Researcher: The site on this bacterial DUF6883 domain-containing protein mixes hydrophobic side chains with charged groups and exposed backbone, much of it on strands. An antibody has to cover the greasy parts without stranding the polar ones. The starting Fv and its target are numbered sequentially along each chain.

Target: MELPNAGSAIVTTDKLRAYLLSDAHPVGQYKALFFKNLGYDEADADILRQDLLNIAAEQEISDSQQSAYGTKYIVDGPVRTPSGNEVSIRTVWIVESGTSEPRLVTAYPI

Starting Fv: VH: QVQLVQSGAEVKKPGASVKVSCKASGYTFTSYGINWVRQAPGQGLEWMGEILPNINITYYDEKFQGRVTMTRDTSISTAYMELSRLRSDDTAVYYCARLDHRTSSSPDYWGQGTTVTVSS VL: DIQMTQSPSFLSASVGDRVTITCRASQSILFQLAWYQQKPEKAPKRLIYKVSNLASGVPSRFSGSGSGTEFTLTISSLQPEDFATYYCQQKHGPFTTFGQGTKLEIK

A model of the two together, with the target as the first chain:
């Protein structure tokens, strides 16, 4: 079962630069450490965006959960990191009620 | 058979460090996360962190950030948890537990536990 | 920073009773909630994962349900071996939190 409308999935610049790759974000600094250890730096934000979007497009849903505000989906998949490793990444997407485009909530290595 | 075998009980003084080992067998060590969870006498379960052995990435609970170090040696399928600057409220049973991220977000197999006693 | 609060903290029941334990999250959580049983001086044993999936070898009298912020574990007909402490567990991103526990004792 595939992520609905995966070709229209959105990874915002704010999610990439201010959260996933930011050394300064109190919560996001743990995530930035993870992706930086895999070889992504802030200059690689577009590469990371495309890697996450490829997971959404190419992989099956691992789990989903409906709520009054929309449906969340877990989609796990491999990336080939800038450091040359193949690593499994968990991505979490939301399709909010009344919308059709999945939007990235978070991502981290597993 | 999946098995996690932990090192033996330890008695420590305040200010010391302790390093607990967790040897895995019966599965591919690098394909699963190792979680560390402790339990003080009469208290509940307290998650300390997780190591991903294949890529050597660690996640620590904020409470232990700066005092805990989780490592592994993939050649002997063993994970380690080291807690420094011990104090009496670190007295607890320390567990390692295996997590298969592909099937769930909850550990399935647990070690037998290691009792660490911190007393002056 | 997500807290998990179990209720009740202590429960006294008889063999054959139907028992329900509730776990409430301080915020809506991602759908990865599990339930554990722990007997004295033993490691926890997983009963339920992903809210409602029964772990291997766990009797069918155990069931789980819930969503959002509120989740329940139900034991449909309590057996003598079910007297233990029960914990809920959630994972939000890479970080895990356990509930404070519910001690289930024989009446």
């Amino acid at each position: 079962m595939e992520l609905p409308n995966a070709g229209s999935a959105i990874v915002t610049t704010d999610k990439l630069r201010a959260y996933l790759l930011s050394d300064a974000h109190p919560v996001g600094q743990y995530k930035a450490l993870f992706f930086k250890n895999l070889g992504y730096d802030e200059a690689d934000a577009d590469i990371l965006r495309q890697d996450l979007l490829n997971i959404a497009a190419e992989q099956e849903i691992s789990d989903s959960q409906q709520s009054a505000y929309g449906t969340k989906y877990i989609v796990d998949g491999p990336v080939r990191t800038p450091s040359g490793n193949e690593v499994s990444i968990r991505t979490v997407w939301i399709v909010e009620s009344g919308t059709s485009e999945p939007r990235l909530v978070t991502a981290y290595p597993i | 058979q999946v098995q996690l075998v932990q090192s033996g009980a330890e008695v420590k003084k305040p200010g010391a460090s302790v390093k607990v080992s967790c040897k895995a067998s019966g599965y591919t060590f690098t394909s699963y996360g190792i979680n560390w969870v402790r339990q003080a006498p009469g208290q509940g379960l307290e998650w300390m962190g997780e190591i991903l052995p294949n890529i050597n990435i660690t996640y620590y609970d904020e409470k232990f950030q700066g005092r805990v170090t989780m490592t592994r040696d993939t050649s002997i399928s063993t994970a380690y948890m080291e807690l420094s600057r011990l104090r009496s409220d670190d007295t607890a049973v320390y567990y390692c537990a295996r997590l298969d991220h592909r099937t769930s977000s909850s550990p399935d197999y647990w070690g037998q536990g290691t009792t660490v006693t911190v007393s002056s | 920073d997500i807290q998990m609060t179990q209720s009740p903290s202590f429960l006294s029941a008889s063999v054959g009773d139907r028992v329900t334990i509730t776990c409430r999250a301080s915020q809506s959580i991602l759908f990865q909630l599990a339930w554990y049983q722990q007997k004295p001086e033993k490691a926890p044993k997983r009963l339920i994962y992903k809210v409602s999936n029964l772990a291997s070898g766990v009797p069918s009298r155990f069931s789980g349900s819930g969503s959002g912020t509120e989740f329940t574990l139900t034991i449909s007909s309590l057996q003598p071996e079910d007297f233990a402490t029960y914990y809920c567990q959630q994972k939000h991103g890479p970080f895990t939190t356990f509930g404070q526990g519910t001690k289930l004792e024989i009446k």

Modeller: All structures and binding outcomes here are computed rather than measured. Antibody residues are always labelled heavy or light, and the rest belong to the target. Each mutant is compared with the template, the best design so far.

Researcher: Light F31, in CDR-L1, lies against the target's D63, S64 and Q65. Does light F31→S reduce affinity?

Modeller: No, predicted affinity stays about the same, and the template is unchanged. The serine's backbone hydrogen-bonds to D63, which may offset losing the ring's packing on this polar stretch.

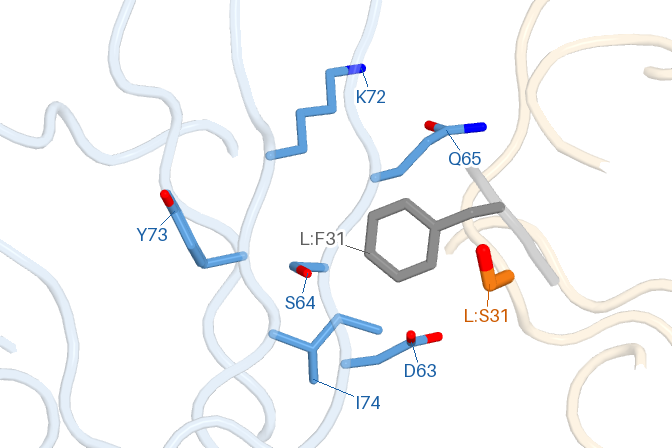
Light F31→S near target D63, S64 and Q65, with the old side chain gray, the new one orange and target residues blue. Throughout, dashed lines are the polar contacts of just the one model drawn; only those that persist from model to model count as bonds in the text.

Researcher: Heavy H101, in CDR-H3, touches I110 and hydrogen-bonds to R90 through its backbone. Does the heavy H101→W mutant lose affinity?

Modeller: Yes, the predicted loss is large. No reliable pose emerges, so it is only an inference that the indole is too bulky here.

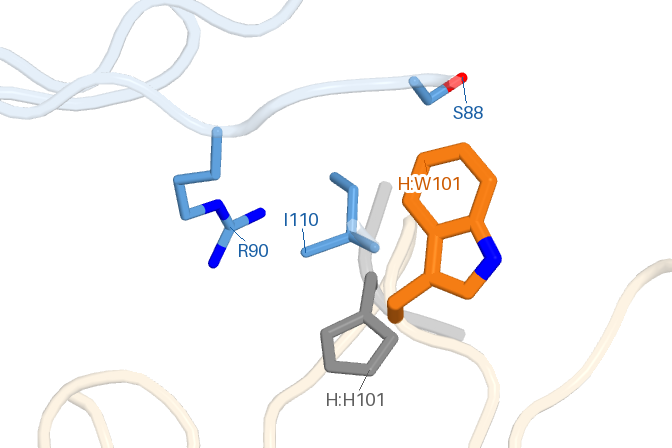
Heavy H101→W beside target S88, R90 and I110.

Researcher: Heavy L52, in CDR-H2, rests on P109 and I110. Is heavy L52→V harmful or helpful to the complex?

Modeller: Harmful, by prediction. Its contacts are uncertain, but valine is shorter and branches nearer the backbone, so it may not reach that hydrophobic pair.

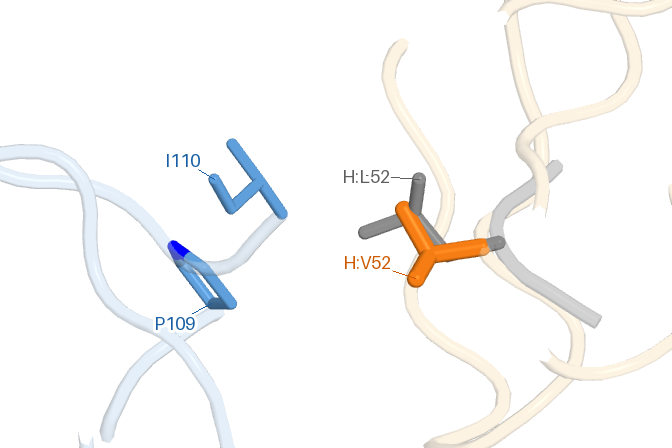
Heavy L52→V with target P109 and I110.

Researcher: Light F31 covers D63 through Q65, while light K50 in CDR-L2 only grazes S62 and D63. Does light F31→Y + light K50→Y reduce affinity?

Modeller: Yes, computed affinity falls sharply, and the antibody cannot be placed with confidence. Two tyrosines might crowd this strand, but neither substitution can be blamed alone.

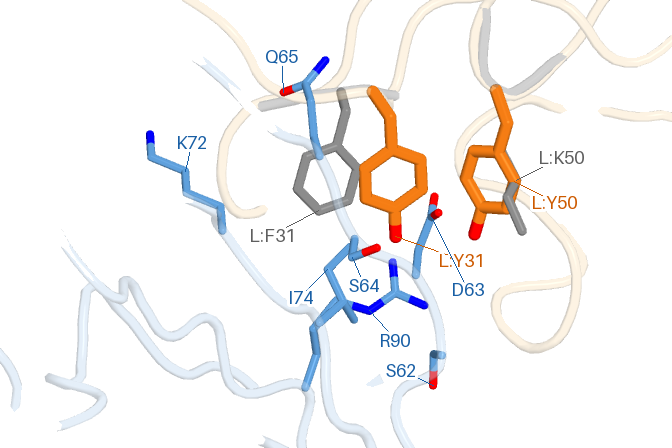
Light F31→Y + light K50→Y, laid onto the earlier design's pose, near target S62, D63, S64 and Q65.

Researcher: Heavy Y59, in CDR-H2, leans on F34 and hydrogen-bonds to the backbone of P109. Does the heavy Y59→H mutant lose affinity?

Modeller: Yes, a great deal is predicted to be lost, with no dependable pose. Histidine is probably too short to supply both the ring contact and the hydrogen bond.

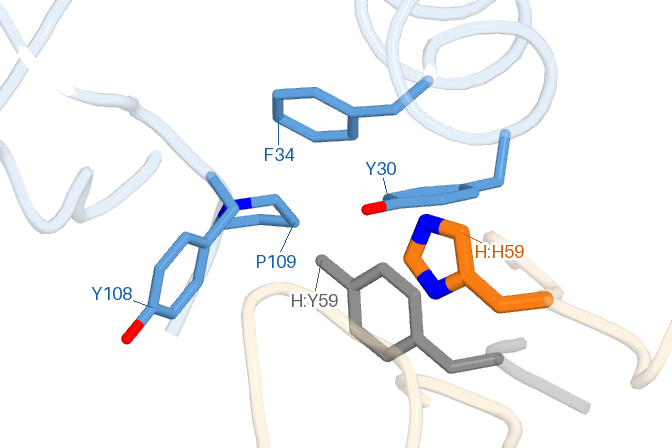
Heavy Y59→H among target Y30, F34, Y108 and P109.

Researcher: Light H92, in CDR-L3, has no consistent contact with the target. Is light H92→F harmful or helpful?

Modeller: Helpful in the predictions, and this mutant becomes the template. The phenylalanine has no consistent target contact in this model either, so the contacts do not explain the gain.

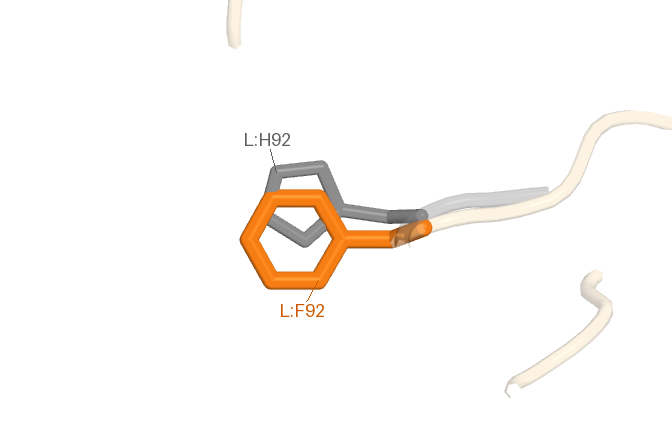
Light H92→F, with no target residue close enough to draw.

Researcher: Light L30 in CDR-L1 touches K72, and light P94 in CDR-L3 sits against Y108. Does light L30→D + light P94→Q reduce affinity?

Modeller: Yes, modelled affinity drops steeply, leaving no trustworthy pose. The pair replaces a hydrophobic contact with a charge and removes a rigid proline from beside an aromatic ring. Either change, or both, could be responsible.

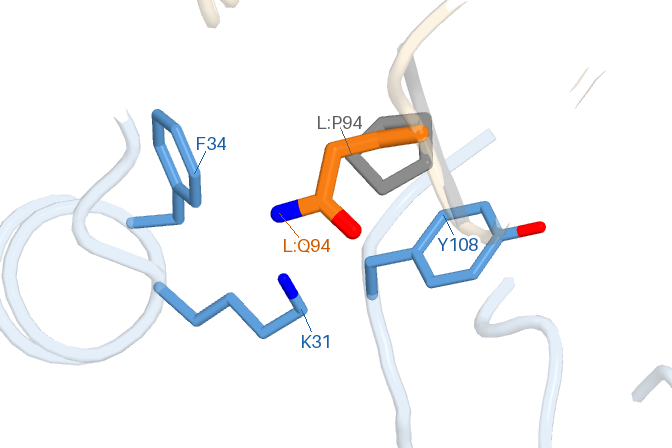
Light P94→Q near target K31, F34 and Y108.

Researcher: Heavy I55 in CDR-H2 contacts V87, whereas heavy R102 in CDR-H3 has no lasting target partner. Does the heavy I55→L + heavy R102→K mutant lose affinity?

Modeller: No, it gains predicted affinity, and both substitutions enter the template. Heavy L55 reaches N85 as well as V87, heavy I57 picks up contact with P109, and heavy K102 still lacks a regular partner. Leucine's shape may fit better, though its contribution cannot be separated from the lysine's.

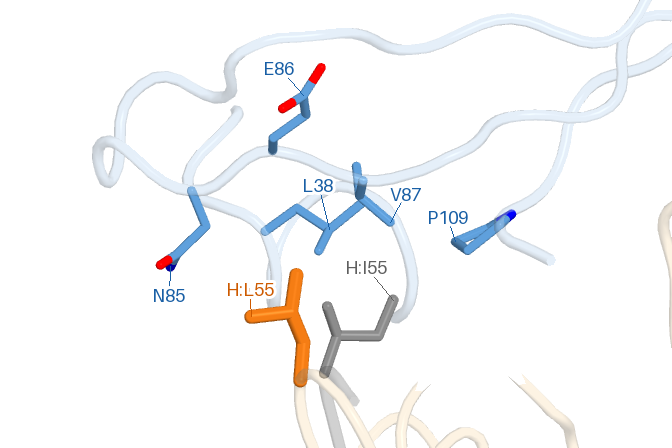
Heavy I55→L near target L38, N85, V87 and P109.

Researcher: Heavy Y59 still bridges F34 and the P109 backbone. Is heavy Y59→L harmful or helpful?

Modeller: Very harmful, as modelled. Leucine meets Y30 and F34, but the hydrogen bond goes and the pose shifts. Together with the histidine result, this suggests that the position needs tyrosine's combination of reach, ring and hydroxyl.

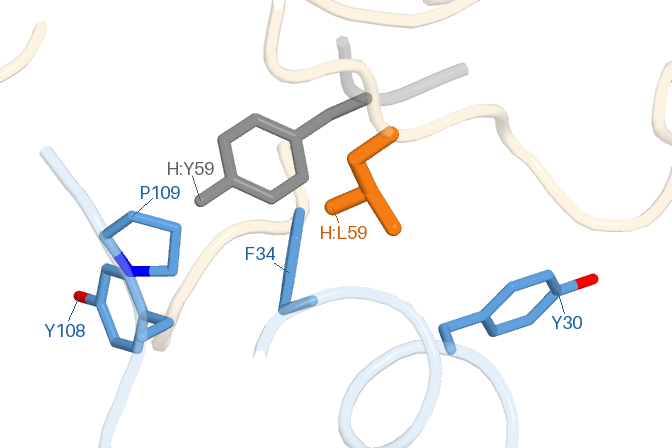
Heavy Y59→L among target Y30, F34, Y108 and P109.

Researcher: In the current template, light F31 lies against S64 and Q65. Does light F31→S reduce affinity here?

Modeller: No, it raises predicted affinity and joins the template. Light S31 hydrogen-bonds to D63 through both backbone and side chain. Light Q32 also bonds to D63, and light L30 settles against D63 and S64, although heavy H101 loses its backbone bond to R90. A small polar residue seems to let the loop fit this strand more closely. The same substitution is neutral in the starting Fv, so its value apparently depends on the surrounding sequence.

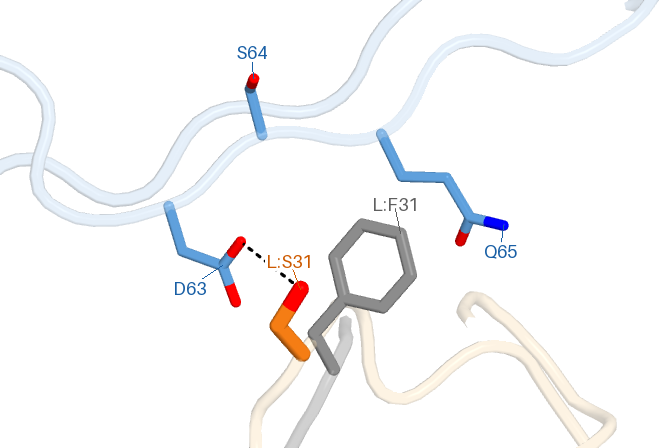
Light F31→S beside target D63, S64 and Q65.

Researcher: Light F92 now rests on I74 and V92 of the target. Does the light F92→H mutant lose affinity?

Modeller: Yes, computed affinity is lost. Histidine makes no persistent target contact, and D63 loses its packing with light L30 and its hydrogen bonds from the light S31 and light Q32 side chains. Heavy H101 regains its bond to R90, evidently without compensating. A hydrophobic residue at light position 92 may help hold CDR-L1 against the target.

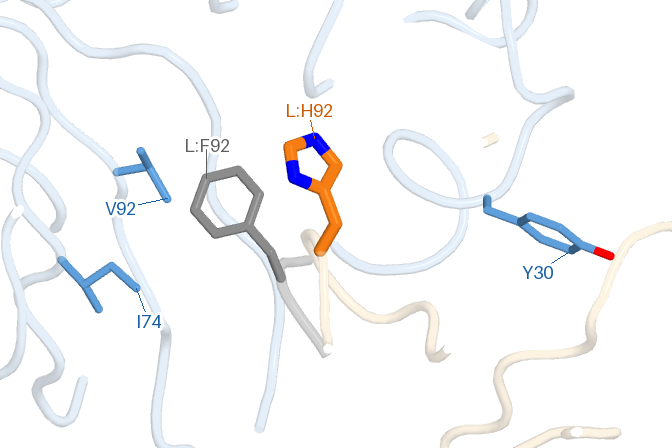
Light F92→H near target Y30, I74 and V92.

Researcher: Heavy L52 still covers P109 and I110. Is heavy L52→K harmful or helpful?

Modeller: Harmful, the predictions say. Lysine keeps contact with I110 and hydrogen-bonds to its backbone, but gives up P109. The new bond probably cannot repay the lost packing and the cost of partly burying a charge. With valine also worse, both leucine's shape and its nonpolar character seem to matter.

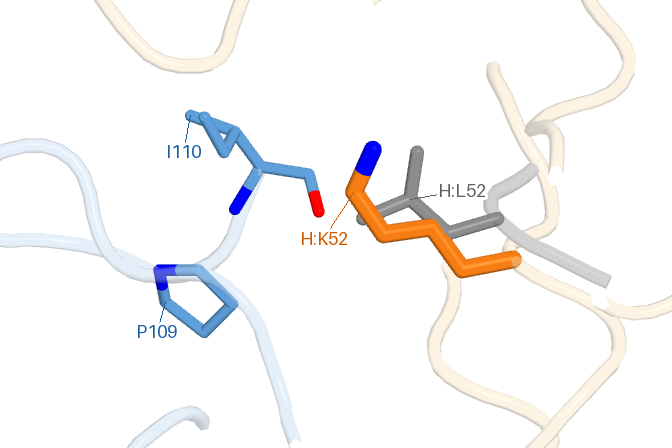
Heavy L52→K with target P109 and I110.

Researcher: The template retains light F92 against the target's I74 and V92. Does light F92→D reduce affinity?

Modeller: Yes, it lowers the expected affinity. Aspartate only brushes Y30. Light L30 leaves D63, light S31 loses its side-chain bond there, and light Q32 comes off I74. A carboxylate is costly to strip of water and probably suits this nonpolar patch poorly.

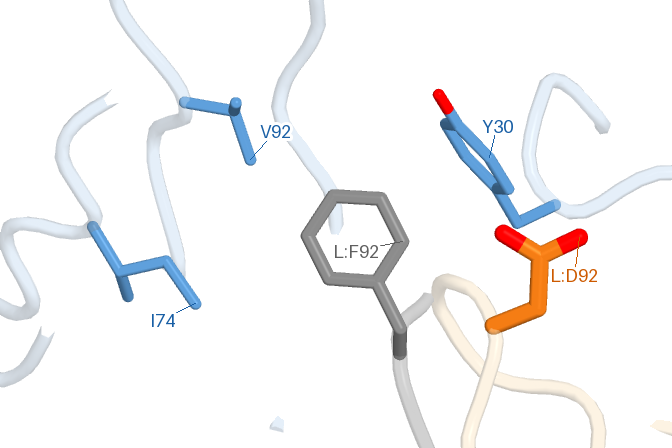
Light F92→D near target Y30, I74 and V92.

Researcher: Light K50 now hydrogen-bonds to the backbone of S62. Does the light K50→V mutant lose affinity?

Modeller: No, predicted affinity is roughly preserved, and the template keeps its lysine. Valine finds no regular partner on the target, which suggests that the bond to S62 adds little, perhaps because water can replace it.

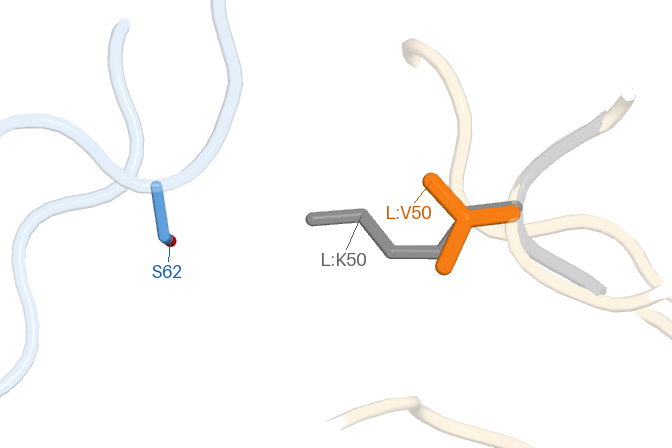
Light K50→V near target S62.

Researcher: Light Q32, in CDR-L1, hydrogen-bonds to D63 and R90 and lies against I74. Is light Q32→W harmful or helpful?

Modeller: Harmful, as computed. Tryptophan still bonds to D63 and presses against D63, I74 and R90, while heavy H101 recovers its backbone bond to R90. However, light position 32 loses its own hydrogen bond to R90. Glutamine's amide can both donate and accept, whereas the indole nitrogen only donates, which may explain why extra packing is not enough.

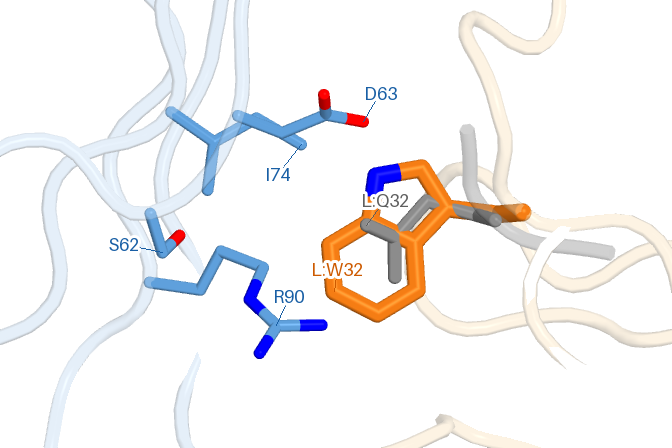
Light Q32→W among target S62, D63, I74 and R90.

Researcher: The ring of light F92 sits on the target's I74 and V92. Does light F92→L reduce affinity?

Modeller: No, it leaves modelled affinity about as it is, and the template stays. Leucine contacts I74, and its backbone hydrogen-bonds to Y108. Light L30 gains contact with Y73 and light P94 with F34, while light K50 loses its bond to S62. Given that histidine and aspartate both do worse, hydrophobic bulk seems to matter more here than an aromatic ring.

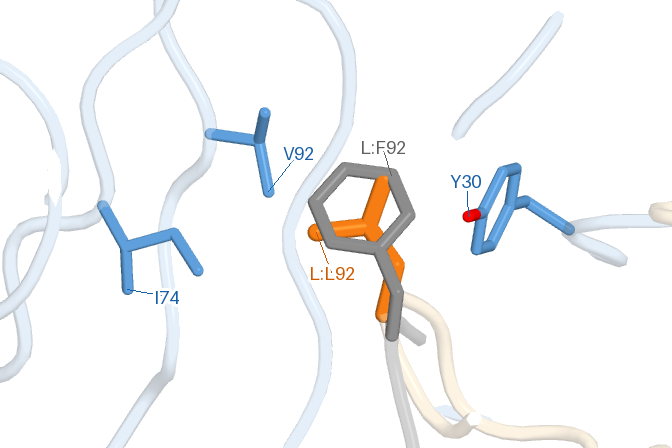
Light F92→L near target Y30, I74 and V92.

Researcher: Which design ranks best overall?

Modeller: The template carrying heavy I55→L + heavy R102→K + light F31→S + light H92→F. It is predicted to bind far better than the starting Fv, and its interface is modelled with confidence.

Final Fv: VH: QVQLVQSGAEVKKPGASVKVSCKASGYTFTSYGINWVRQAPGQGLEWMGEILPNLNITYYDEKFQGRVTMTRDTSISTAYMELSRLRSDDTAVYYCARLDHKTSSSPDYWGQGTTVTVSS VL: DIQMTQSPSFLSASVGDRVTITCRASQSILSQLAWYQQKPEKAPKRLIYKVSNLASGVPSRFSGSGSGTEFTLTISSLQPEDFATYYCQQKFGPFTTFGQGTKLEIK

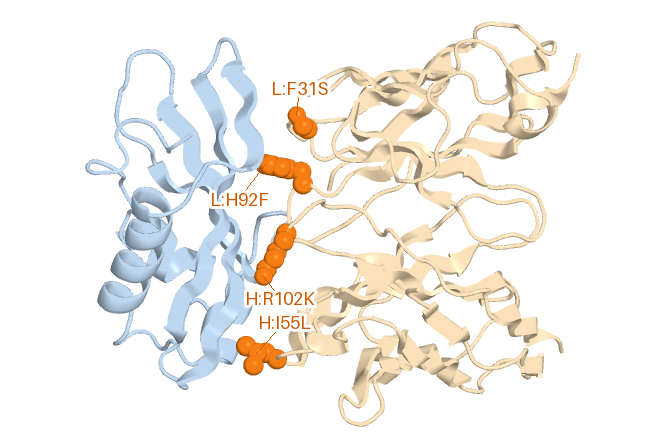
The whole final complex, with the target pale blue, the binder pale orange and the side chains that differ from the start as orange spheres.

Researcher: What does this target want from a binder?

Modeller: On the heavy chain, the predictions favor leucine at 52 over the target's P109 and I110, and tyrosine at 59 to span F34 and the P109 backbone. Heavy L55 against N85 and V87 fits that pattern, though its support comes only in combination with heavy K102.

On the light chain, they favor a hydrophobic residue at 92, either phenylalanine or leucine, beside the target's I74. With the other retained substitutions in place, they favor a small polar serine at light position 31 facing D63, and light Q32 bridging D63 and R90. Light position 50 tolerates valine in place of lysine.

They argue against shortening or charging heavy position 52, replacing heavy Y59 with histidine or leucine, and putting tryptophan at heavy 101 or light 32. Polar residues at light 92 also fare poorly, as do paired tyrosines at light 31 and 50 and making light L30 and light P94 polar together.